# A nanobody against POC1 centriolar protein homolog B

A tryptophan closed the last strand of our target, next to a leucine and an arginine. The target was a segment of POC1 centriolar protein homolog B from Clupeocephala, and the binder was a nanobody. Every structure here was computed, and every verdict on binding came from those models rather than from measurement.

The target: MASVLEDPTLERHFKGHKDAVTCADFNPNQKQLATGSVDKTLMIWNLAPKGRAFRFVGHQDAITGLQFSQSGGLVASSSKDRTVRLWTPSM

The starting nanobody: QVQLVESGGGLVQAGDSLRVSCAGSGFTSGAVLMGWFRQAPGKEREFVASIIFRSVTNYADSVRGRFTISRDNAESMMYLQMNSLKPEDTAVYYCAAVEMPPGSTVRLDDMDYWGQGTQVTVSS

Residues were numbered sequentially along each chain, without an antibody numbering scheme. The nanobody's CDR3 paired backbone to backbone with target R82, V84 and L86, while CDR2 lay against the strand carrying target Q67. Each step swapped nanobody residues in the current lead, the best design up to that point.

## N58Q and P102R

We began with N58 in CDR2, which had no steady contact, and P102 in CDR3, which rested on target L74. In predicted binding, the pair was a large step backward. Q58 hydrogen-bonded to target T64 and R102 still met L74, but binder R54 stopped packing on target Q67. A charge beside leucine may have been unwelcome, though neither swap was tested alone.

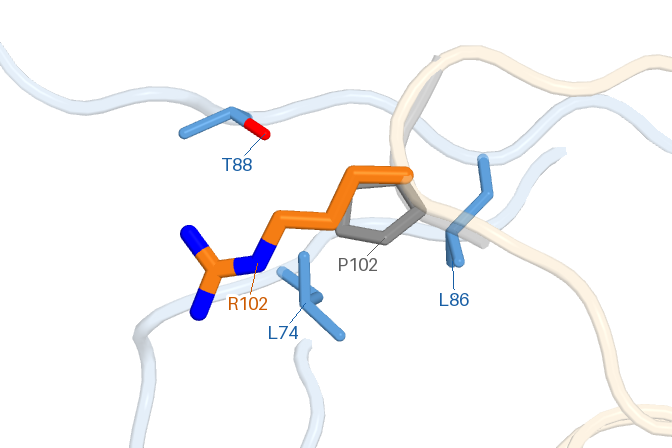
P102R near target L74, L86 and T88, with the old side chain gray, the new one orange and target residues blue. In every panel, a dashed line is a polar contact in that particular model; only those that persist from model to model count as bonds in the text.

## V56A and N58Q

Next, N58Q accompanied a swap at CDR2's V56, which lay against target G65 and L66. The modelled binder appeared to underperform the current lead. Neither new residue held a steady contact, so alanine was probably too short to replace valine's packing.

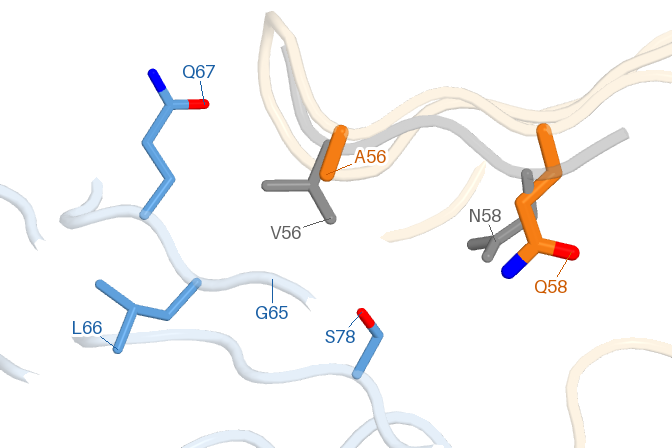
V56A and N58Q with target G65, L66, Q67 and S78.

## I52T and L108V

I52 in CDR2 touched target S78 and V84. L108 in CDR3 touched target R82 and V84 and shared a backbone hydrogen bond with R82. Predicted affinity was severely compromised, and the model could not place the binder reliably. Shrinking both hydrophobic neighbors of V84 may have removed too much support.

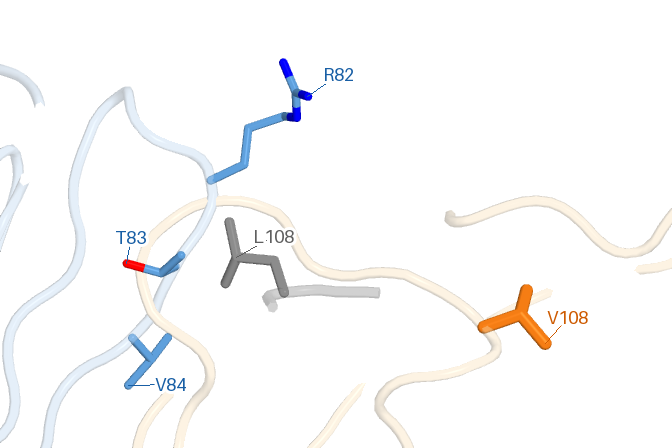
L108V, laid onto the earlier pose, beside target R82, T83 and V84.

## R54L and T105D

R54 in CDR2 packed on target Q67 and hydrogen-bonded to Q67 and the F68 backbone. T105 in CDR3 touched target T83 and R85, hydrogen-bonding to the latter. Against the current lead, this variant lost heavily on computed affinity. D105 formed a salt bridge with R85 but left T83, and L54 kept only its backbone bond to Q67. The charge pair apparently could not repay those losses.

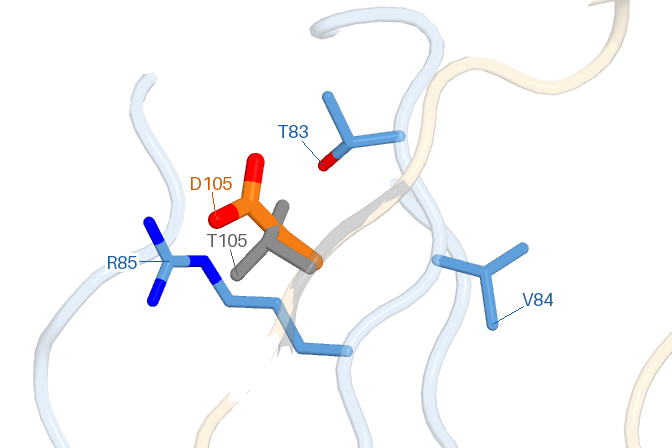
T105D with target T83, V84 and R85.

## F53Y and L108W

CDR2's F53 nestled among target Q67, F68, S69 and A76, while L108 lay on target R82 and V84. These swaps were expected to improve binding, and both were carried forward. Y53 kept the same neighbors, and W108 held R82 but left V84. Tyrosine's hydroxyl may have suited the partly polar patch, or tryptophan's face the arginine; the contacts did not say.

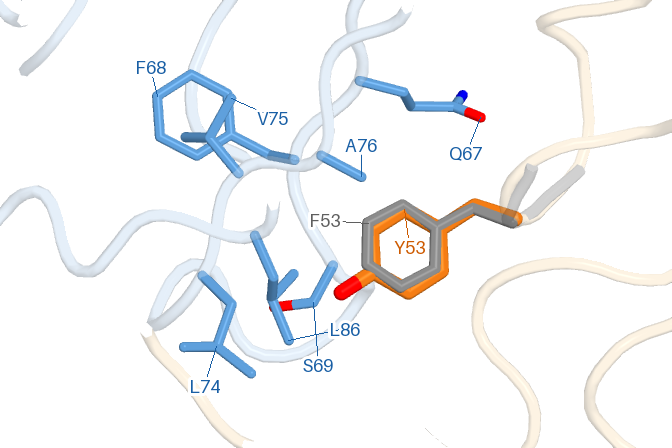
F53Y among target Q67, F68, S69, L74, A76 and L86.

## G103D

G103 in CDR3 made only a backbone hydrogen bond with target L86. By prediction, aspartate probably left the binder holding the target more tightly, and it joined the current lead. D103 preserved that bond and added hydrogen bonds to target T88, including its backbone, a plausible source of the gain.

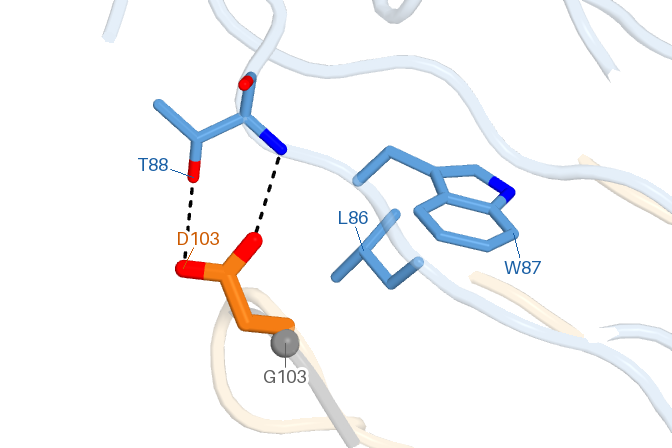
G103D beside target L86, W87 and T88.

## Y53Q

Y53 covered target Q67, F68, S69 and A76. In modelled binding, glutamine was a step backward. It lost F68, suggesting that a slim, flexible side chain could not fill the space of an aromatic ring.

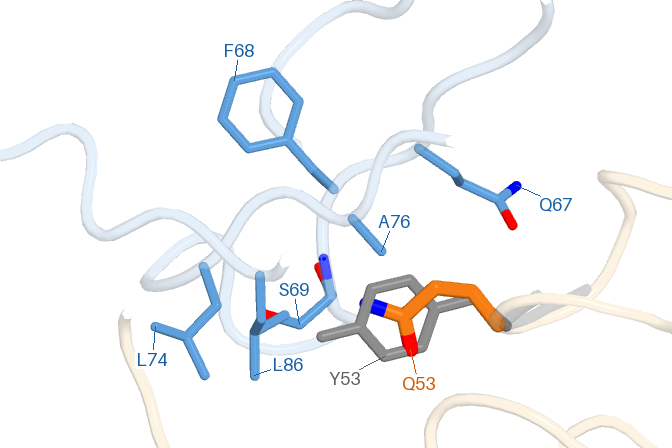
Y53Q with target Q67, F68, S69, L74, A76 and L86.

## S55T and W108I

S55 in CDR2 hydrogen-bonded to target Q67 through backbone and side chain, and W108 leaned on target R82. With both swaps in place, the model appeared to match the current lead, which stayed. T55 added packing on Q67 as binder R54 lost it, and I108 kept the R82 contacts. Either both swaps were tolerated or their effects cancelled.

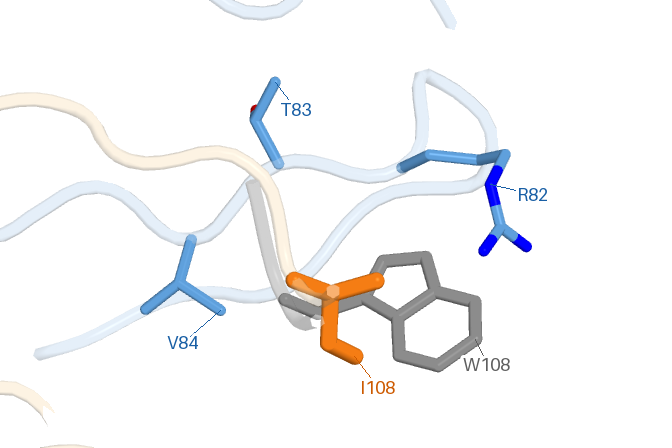
W108I beside target R82, T83 and V84.

## T105I and R107L

T105 touched target T83 and hydrogen-bonded to R85, while CDR3's R107 sat near the like charge of target R82. Computed affinity was compromised. I105 kept its packing without the hydrogen bond, and L107 settled against R82. Removing a likely repulsion was therefore not enough, and the cost could not be assigned to either swap.

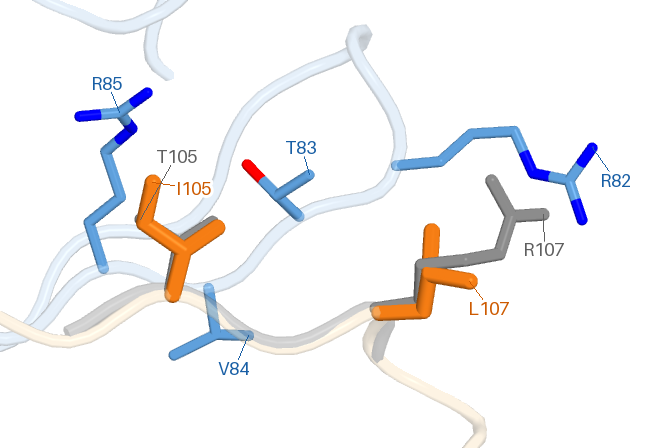
T105I and R107L along target R82, T83, V84 and R85.

## A31N and S55T

A31 in CDR1 had no steady contact, and S55 hydrogen-bonded to target Q67. This variant won on predicted affinity and became the current lead. N31 reached target L86, and T55 kept its bonds while packing on Q67.

The neighbors shifted too. Binder Y53 gained L86 as binder V32 lost it, V56 gained Q67, and I52 traded target S78 and V84 for A76. Since S55T had earlier been part of a tie, the gain may have come from N31 or from this broader resettling.

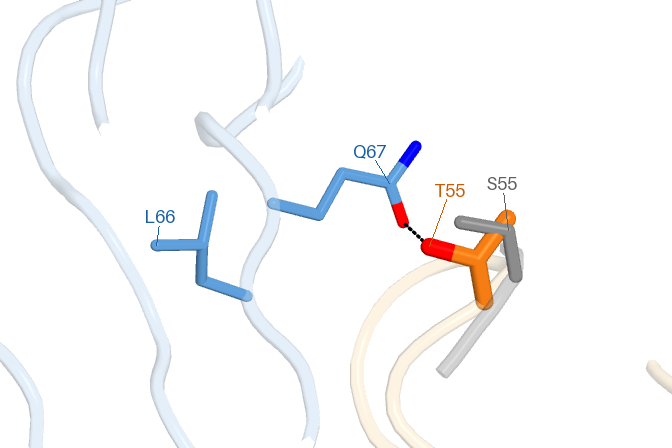
S55T against target L66 and Q67.

## D103L and S104E

Both CDR3 residues made backbone bonds with target L86, and D103 also bonded to target T88. The swaps were expected to weaken binding. The backbone bonds survived, but L103 exchanged T88 for packing on target W87, and binder Y53 lost L86. Reaching the tryptophan apparently did not offset the other changes.

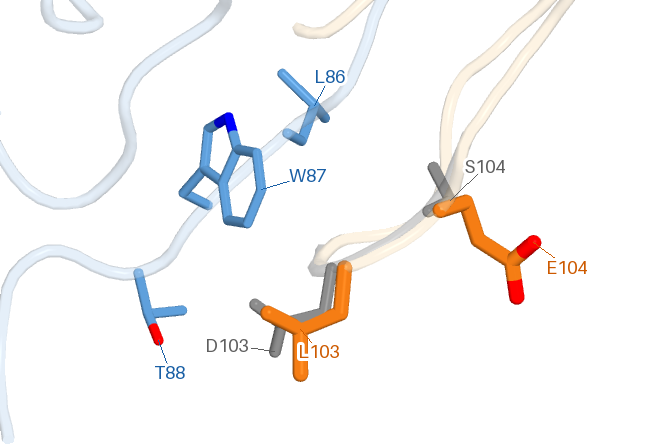
D103L and S104E near target L86, W87 and T88.

## I52E

I52 now rested on target A76. Glutamate probably left the binder holding far less tightly, according to the prediction, and no reliable docked arrangement emerged. Burying a charge in this largely nonpolar spot was the likely problem, consistent with the earlier loss involving polar threonine here.

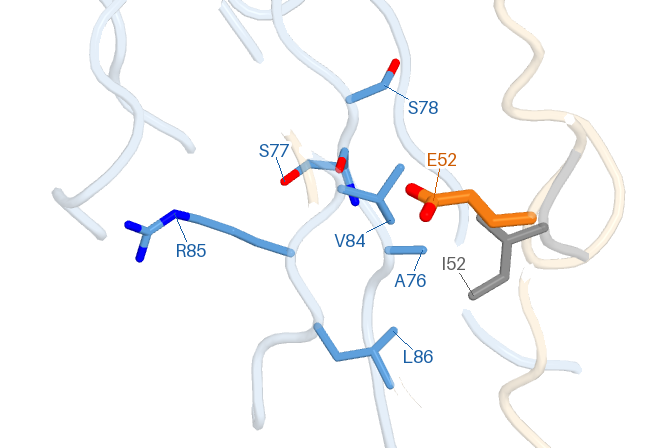
I52E, laid onto the earlier pose, near target A76, S78, V84 and L86.

## T105V

T105 still packed on target T83 and R85 and hydrogen-bonded to R85. In predicted binding, valine was neither a gain nor a loss, so threonine stayed. V105, similar in shape, kept the packing alone, suggesting that the hydrogen bond was dispensable.

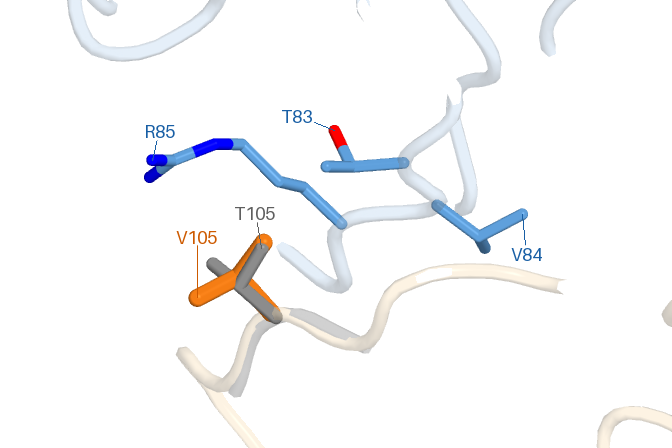
T105V with target T83, V84 and R85.

## P101K

P101 in CDR3 only grazed target L86. With lysine in place, the modelled binder appeared to match the current lead and was set aside. K101 was just as peripheral, which probably explained the indifference.

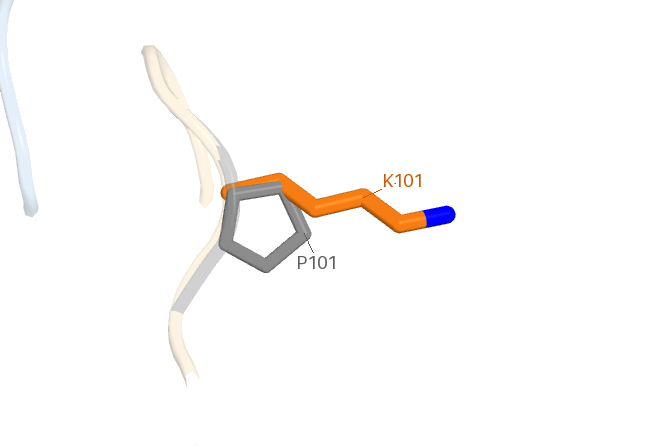
P101K, with no target residue near enough to draw.

## D103G

This reversal concerned D103, bonded to target L86 and T88. Predicted affinity was essentially unaltered, and aspartate was retained. Glycine kept only the L86 backbone bond. The T88 bonds thus seemed to matter less in this background than when first introduced, for reasons the contacts did not reveal.

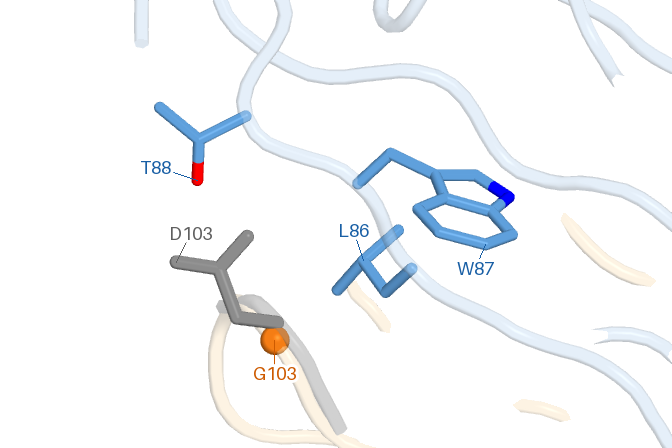
D103G beside target L86, W87 and T88.

## P101S

We returned to P101, at the fringe of target L86. The serine variant tied on computed affinity and was not kept. S101 stayed marginal, although binder I52 regained target V84. Proline's rigidity was apparently unnecessary here.

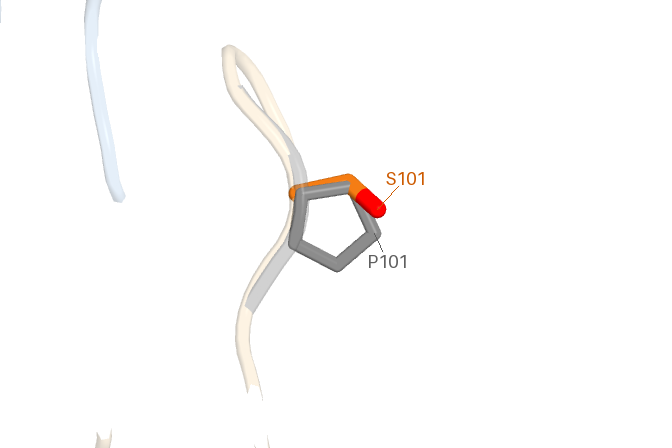
P101S, with no target residue within drawing range.

## P102V and T105Q

P102 lay on target L74, and T105 on target T83 and R85. The swaps were expected to leave binding as it was, so the current lead stood. V102 kept L74, and Q105 reproduced threonine's contacts, including the R85 hydrogen bond. Preserving each position's character probably sufficed.

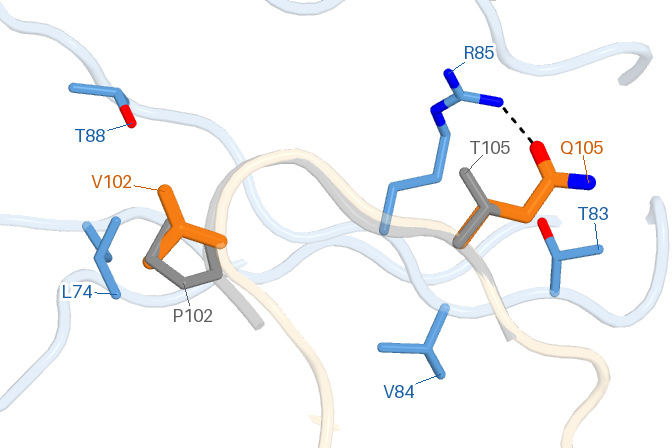
P102V and T105Q with target L74, T83, V84, R85 and T88.

## S104L

S104 engaged target L86 only through its backbone. Leucine probably left the binder holding less tightly, the model indicated. That bond remained, and binder D103 even gained a backbone bond to target R85, so the contacts offered no explanation. Since S104E also appeared in a loss, this turn may have favored a small residue.

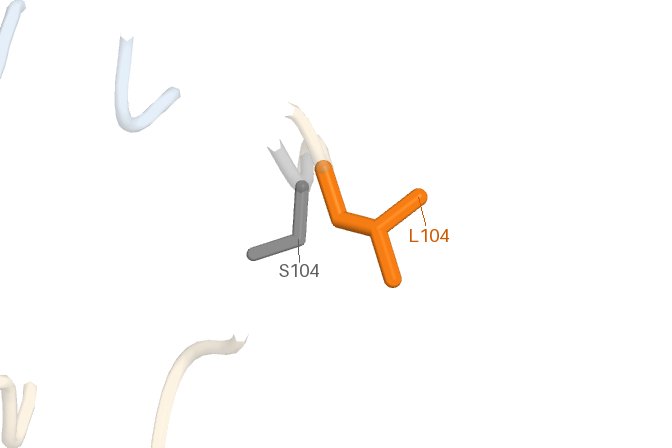
S104L, with no target residue close enough to show.

## What this target asked for

The best design came from the A31N and S55T step and also carried F53Y, G103D and L108W. It had a confidently modelled interface and far better predicted binding than the start.

Its sequence: QVQLVESGGGLVQAGDSLRVSCAGSGFTSGNVLMGWFRQAPGKEREFVASIIYRTVTNYADSVRGRFTISRDNAESMMYLQMNSLKPEDTAVYYCAAVEMPPDSTVRWDDMDYWGQGTQVTVSS

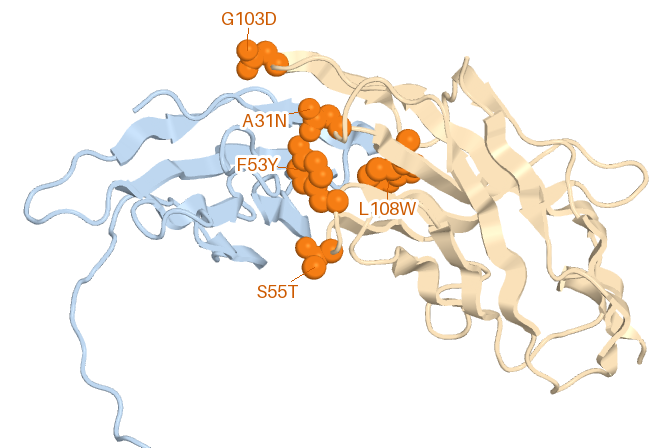
The final complex, with the target pale blue, the binder pale orange and the changed side chains as orange spheres.

The predictions favored a CDR3 backbone paired with target R82, V84 and L86, with binder L33 and M100 covering V84, and N31 and M100 meeting L86. In CDR2 they favored hydrophobic I52, an aromatic ring at 53 against target F68, and R54, T55 and V56 gathered around target Q67.

In CDR3, they favored a compact nonpolar residue at 102, small serine at 104, an uncharged residue at 105 spanning target T83 and R85, and a sizeable hydrophobe at 108 against target R82. Aspartate at 103 helped in one background, while 101 was permissive.

The clearest things to avoid were a charge at 52, glutamine at 53 and bulk at 104. Trimming V56 and adding charge at 102 or 105 also looked unfavorable, though these were only tested alongside other swaps.